The target was a nucleotidyl transferase of the AbiEii/AbiGii toxin family from Deinococci, possibly a single domain of the full protein.

Target sequence: MNLEQIHARLAALALPPGEFVLHSSASLVLRGILPEAVDLDIVARGPAWSRALELVAATAATLDRGRQDLRVKVGDDVEIYDGWLGEPAAAVVARAEVVAGVPCAPLADVIAMKERLDRPKDRRHLALIRAHLQERGGRLDAS

Its site combined the face of a helix with a neighboring loop and nearby charged residues. The binder was a 66-residue minibinder with three helices.

Starting binder: PPGASWEAAIAMLRRMYLIARARGRGIPESSLEMISAALRAINDARRAYDDDDDDDEYRRRRRRRQ

The predicted pose of the binder on its target:
């Protein structure tokens, strides 16, 4: 999914504004750090999490249980969580920054998650993030 | 350790949808909050039951096959 496809996919979910964030690789697409992402990772609280449960009830969407966070899977390309690596969704969503018209996790949150997971793809993404920040030259990213 | 409780909660969520649809309405927000709390409680109980080392937490992380 490129930037336009991410916007279209999010709109189709009809998640309540202000109650979710886009996380991980798809947020990096919106930031111009990646050209595309395989899927959307969404952290949802309150009415947005309720909407995810409605999708499980009304559609072929599935609910998985994990060690710390519940996960709704919508098709092959959307995952909606009620938390993030054990942090409650409410706290994660409260840190949202608007990027390209989309509420996203702060870049620092994405960096921290990729450093913890430390998969080969996470190391590649961290290198791209680092290069992106260097290209902006000593500018502080307040967002 | 309640695998059956998880499936029962999902079945209740789907039943609530069918009832709401028959009435021409959405599922009430309070009903969705109650089911969400039940699902969370079931998952937390499973975690406590299965929590015997740190490797279980590692398996829960957002690991993706490409």

On the target, the helix presented Trp49, Leu53, Val56 and Ala57, and the loop ran from Leu63 through Arg65 and Arg67 to Leu70. All structures and effects described here came from computational prediction, and none was confirmed by experiment. Each candidate carried several binder mutations and was compared with the reference, the best design up to that point.

With S36T and R60E, computed binding went up, and this candidate became the reference. In the binder's second helix, Thr36 kept the hydrogen bond that serine had made to target Trp49 while adding a methyl group. In the third helix, Glu60 gave up arginine's contact with target Arg67, which may have eased repulsion between positive charges. The binder also moved, and neither mutation could be credited alone.

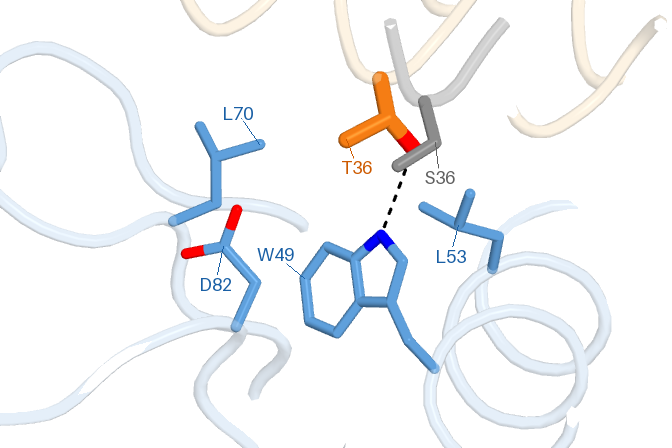
S36T near target Trp49 and Leu53, with the old side chain gray, the new one orange and target residues blue. These views use one predicted model apiece and draw its polar contacts as dashes; some don't hold up in repeat predictions, and the text doesn't count them.

L39F, E57D and R63Y together gave a better predicted binder, which was carried forward. Binder Phe39 met target Leu63 and Leu70 as leucine had, perhaps filling this nonpolar patch more fully. In the third helix, Asp57 only grazed target Leu117, and Tyr63 found no lasting partner.

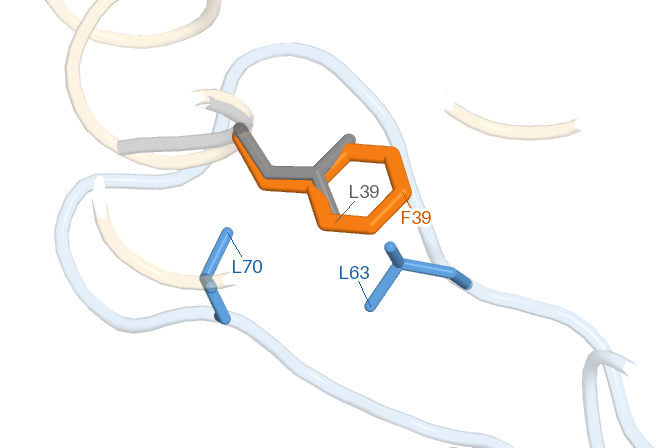
L39F beside target Leu63 and Leu70.

The combination of E7D, L13F, R46E and R47N was computed to be strongly unfavorable. Binder Glu46 replaced a like-charge pairing with a salt bridge to target Arg65, but the shorter Asp7 lost its bridge to that same residue. Asn47 let go of the target's loop at Gly66 to Gln68. Phe13, in the first helix, kept leucine's partners, though its ring may have fitted them less well.

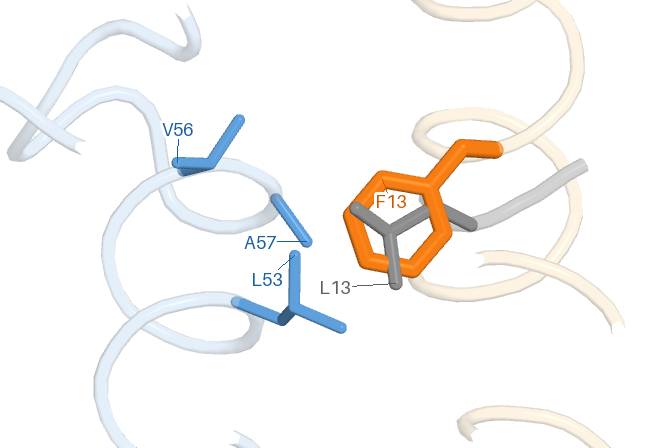
L13F against target Leu53, Val56 and Ala57.

Computed binding fell sharply with G3E, T36L and Y58K, and the binder could not be placed reliably. In the reference, binder Thr36 had rested against target Trp49 and hydrogen-bonded to it, while Tyr58 had bonded to target Asp69 and touched Leu85. Leucine lacks threonine's hydroxyl and lysine lacks tyrosine's ring, so either loss could have mattered. Gly3 had made little contact.

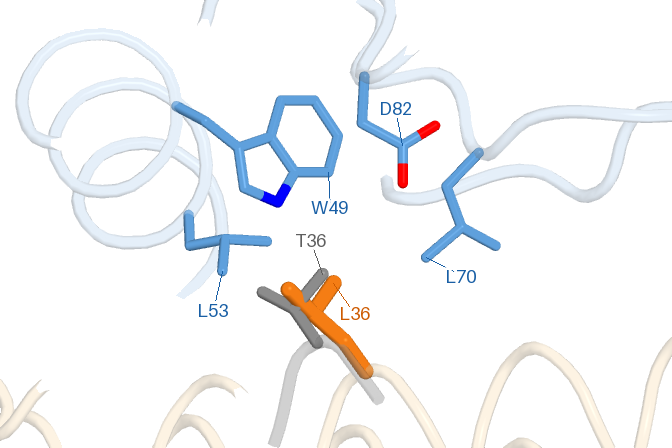
T36L near target Trp49, Leu53 and Leu70.

R40P with D53P made a far poorer predicted binder, with no dependable bound structure. Binder Arg40 had lain against target Leu70 and formed a salt bridge with Asp82, whereas Asp53 had no regular partner. Both positions were helical, and proline, lacking a backbone amide hydrogen, may have disrupted the fold as well as removing the bridge.

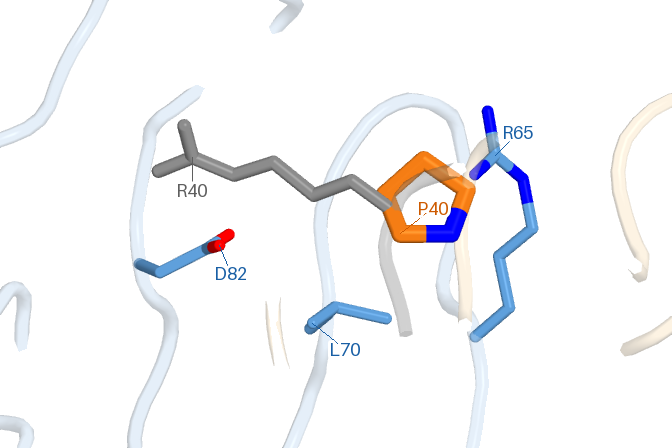
R40P near target Arg65, Leu70 and Asp82.

G3R, G26P and Q66A left computed binding essentially unchanged, so the reference stayed. Binder Arg3 reached target Arg65, a contact possibly offset by their shared charge. In the loop after the first helix, Pro26 brushed target Glu54 as glycine had, and the terminal Ala66 remained unengaged.

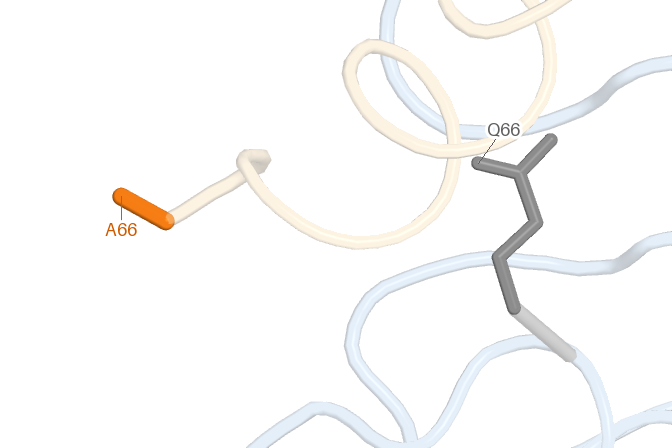
Q66A, with the old binder overlaid on the new pose and no target residue near enough to draw.

E7M, F39L and D55P were computed to be roughly neutral and were not kept. Binder Met7 lost the salt bridge to target Arg65, and Pro55 lost a faint contact with Arg67. Leu39 held target Leu70 but not Leu63, while binder Trp6 gained Leu70, perhaps in compensation. Phenylalanine at 39 thus seemed dispensable in this setting.

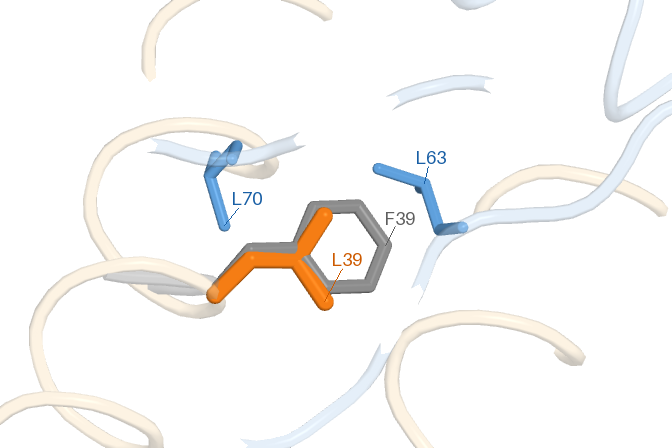
F39L beside target Leu63 and Leu70.

For R14E and I35P, computed binding dropped steeply, and the complex became uncertain. Binder Arg14 had leaned on target Ala57, and Ile35 had only skimmed Leu53. With so little direct contact at 35, proline's distortion of the second helix was a plausible cause, though the charge reversal at 14 could have contributed.

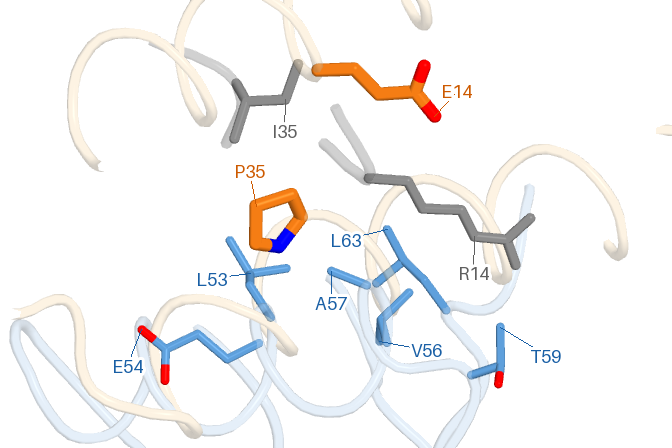
R14E and I35P overlaid on the earlier pose, near target Leu53 and Ala57.

A much poorer predicted binder resulted from I10V, R14S, I27L and D57E. The smaller Val10 no longer reached target Leu63, and Ser14 hardly met Ala57, while positions 27 and 57 had only marginal contacts to lose. As the binder resettled, its Leu13 lost target Ala57 and its Tyr17 traded Ala58 for Glu54. The first helix appeared to need side chains long enough to reach the target's surface.

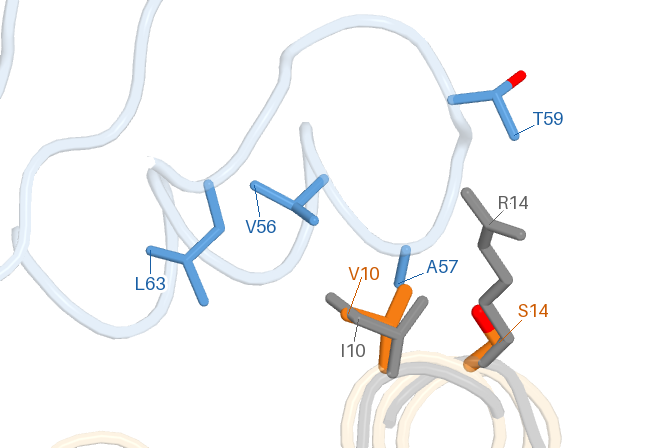
R14S and I10V facing target Ala57 and Leu63.

S31A with Q66A made no appreciable difference to computed binding, and the reference stood. Binder position 31 stayed clear of the target, and Ala66 came only lightly against target Ser25 and Asp39. New contacts from the third helix to target Tyr81 and Trp84 brought no net gain.

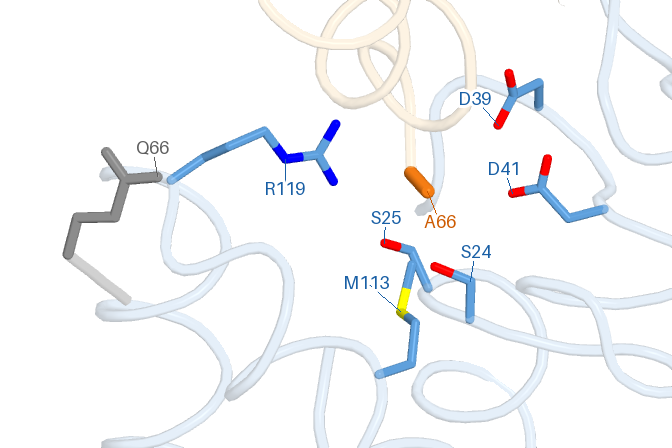
Q66A near target Ser25 and Asp39, with the old binder overlaid on the new pose.

The set G3R, L18R, I35M and Q66A was computed to be favorable and became the new reference. Binder Arg3 lay against target Arg65, and the binder shifted so that the backbones of its Arg64 and Ala66 hydrogen-bonded to target Arg119. G3R and Q66A had already appeared in a neutral candidate, which suggested a role for the other two mutations. Contacts did not explain that role, since Arg18 had no partner and Met35 merely grazed target Leu53.

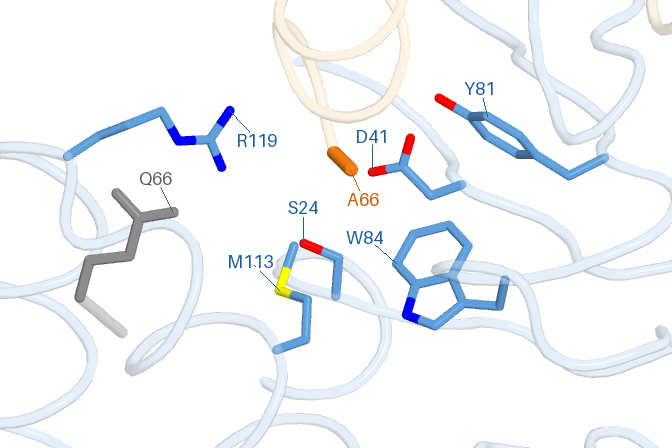
Q66A near target Ser24 and Arg119, with the old binder overlaid on the new pose.

Computed binding went down with R3K, I10T, I27V and R65K. Lys3 lost target Arg65, Thr10 exchanged Leu63 for Val56, and Val27 lost a backbone hydrogen bond to Glu54. The binder's own Arg65 had formed a salt bridge with target Asp39 and a hydrogen bond to the backbone of Asp76. Lysine preserved the charge but neither interaction, possibly because it lacks arginine's broad guanidinium group.

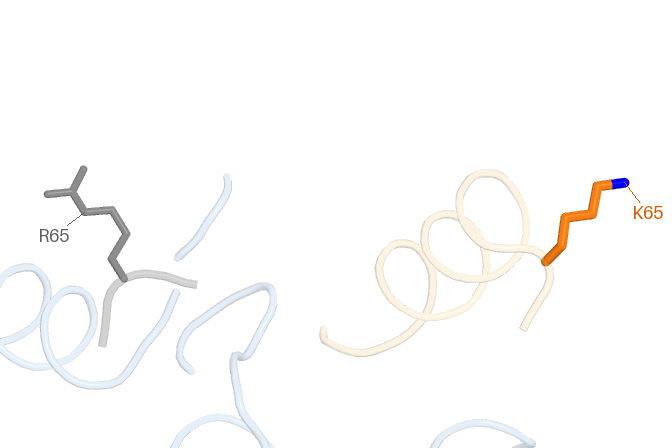
R65K, with the old binder overlaid on the new pose and no target residue near enough to draw.

L13A, R46F and R65Q proved highly unfavorable in the prediction, which settled on no clear binding mode. Binder Leu13 had covered target Leu53, Val56 and Ala57, a patch that alanine was probably too small to span. Gln65 could not form a salt bridge with target Asp39, and Phe46 replaced an arginine that had touched target Gly66.

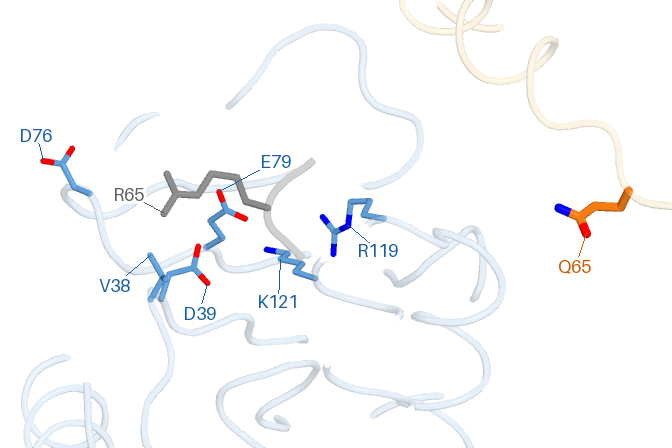
R65Q overlaid on the earlier pose, near target Asp39 and Asp76.

L13K, E29K and L32M lowered computed binding greatly and left the binder's placement unresolved. Lysine at 13 would have brought a charge to the target's nonpolar patch, a likely penalty. The other mutations altered the start of the second helix, where Glu29 had hydrogen-bonded to target Ser50 and Leu32 had contacted Ser50 and Leu53.

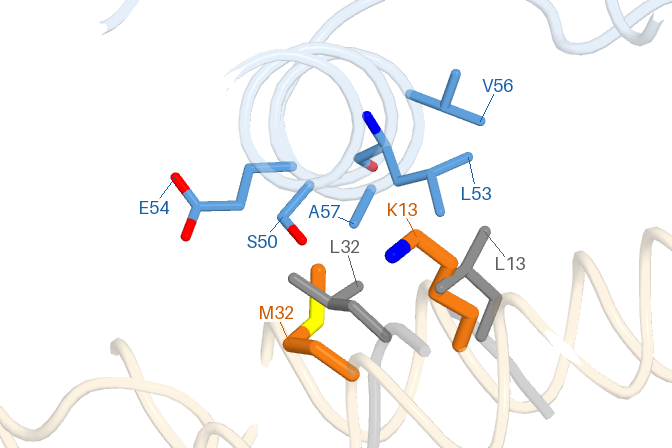
L13K and L32M near target Ser50, Leu53 and Val56.

With L32Y, F39L and R65Y, computed binding held about level, and the reference was retained. Binder Tyr32 added target Glu54 to its contacts, while Leu39 lost Leu53. Tyr65 left target Asp39 and Asp76 to nestle among Tyr81, Trp84, Leu85 and Leu117, hydrogen-bonding to Arg67 and Asp69. The binder's tail seemingly could exchange a charged anchor for an aromatic one.

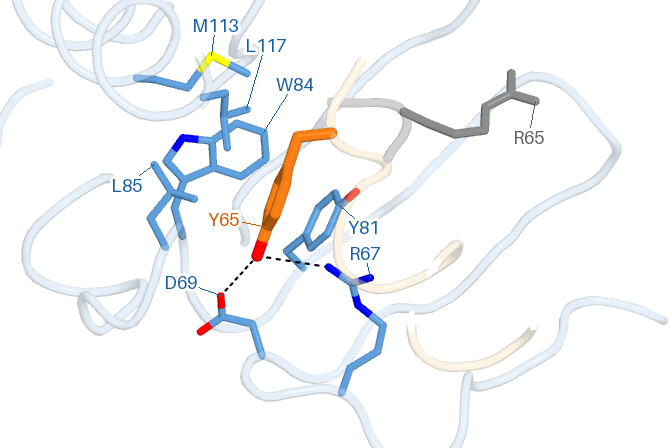
R65Y among target Tyr81, Trp84, Leu85 and Leu117.

I27R, F39P, N43D and A66L produced a far weaker predicted binder that could not be positioned with confidence. Proline at 39 removed the ring that had joined target Leu53, Leu63 and Leu70, and may have bent the helix. Asp43 lacked the amide with which asparagine had bonded to the backbone of target Gly66 and Arg67. Positions 27 and 66 had bonded through their backbones, making their part harder to judge.

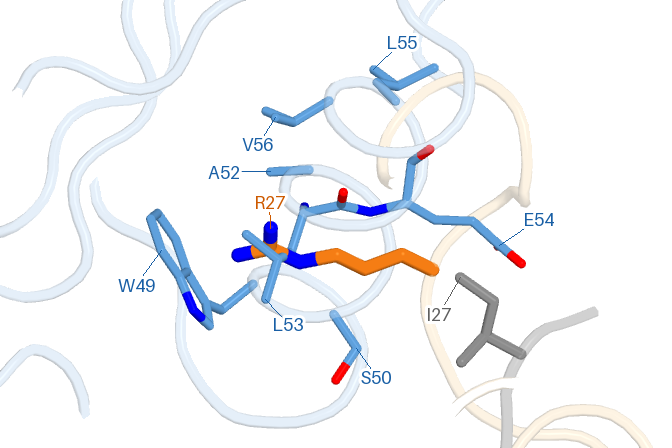
I27R overlaid on the earlier pose, near target Ser50, Leu53 and Glu54.

Y17R, F39L and N43F were computed to be markedly unfavorable. Binder Arg17 kept tyrosine's contacts with target Ala57 and Ala58, and Leu39 again lost Leu53. Phe43 touched target Arg65 and Asp69 but forfeited asparagine's hydrogen bonds to the loop backbone. Because F39L had appeared in neutral candidates, those lost bonds were a likelier cause, although Y17R could not be excluded.

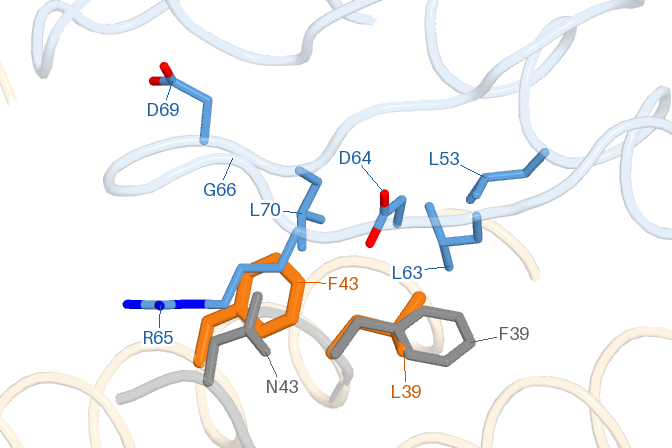
N43F and F39L near target Leu63, Arg65, Asp69 and Leu70.

Under T36L and R47H, computed binding fell a long way, and no trustworthy complex emerged. Binder Arg47 had touched target Gln68, which the shorter histidine might not reach. Leu36 again removed the hydroxyl that bonded to target Trp49. Both candidates containing T36L fared badly, suggesting a need for a small polar residue there, though the mutation was never tried alone.

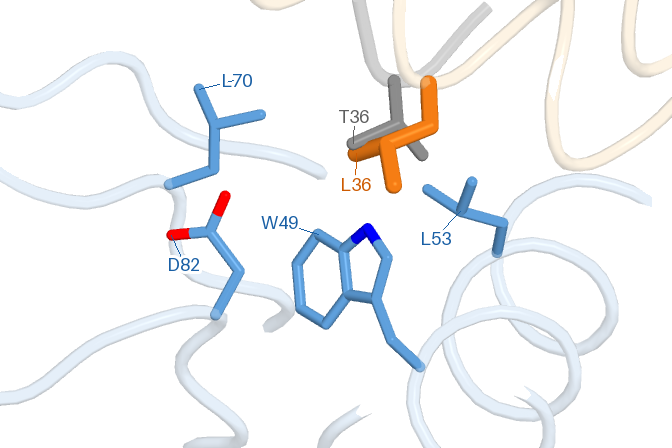
T36L beside target Trp49 and Leu53.

The best design overall carried S36T, R60E, L39F, E57D, R63Y, G3R, L18R, I35M and Q66A. It was a far better predicted binder than the starting design, with a confidently modelled interface.

Final binder: PPRASWEAAIAMLRRMYRIARARGRGIPESSLEMMTAAFRAINDARRAYDDDDDDDDYRERRYRRA

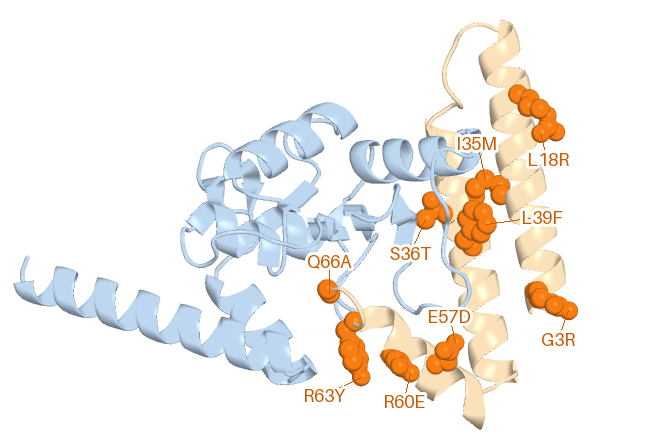
The final complex, with the target pale blue, the binder pale orange and side chains that differ from the start as orange spheres.

Taken together, the predictions favored nonpolar coverage of the target's helix and loop leucines, surrounded by well-placed polar contacts. In the binder, that meant Ile10 against target Leu63, Leu13 over Leu53, Val56 and Ala57, Arg14 and Tyr17 reaching Ala57, and phenylalanine or leucine at 39 beside Leu70. The favored polar groups were a small hydroxyl side chain at 36 for target Trp49, Asn43 for the loop backbone, Arg40 for Asp82 and Arg47 near Gln68. In the tail, arginine or tyrosine served at 65, and backbone bonds to target Arg119 accompanied the best design. The predictions disfavored proline at 35, 39 or 40, shorter side chains at 10 and 14, leucine at 36, and the replacements tried for Leu13 and Asn43. Since mutations always came in groups, each of these preferences remained an inference.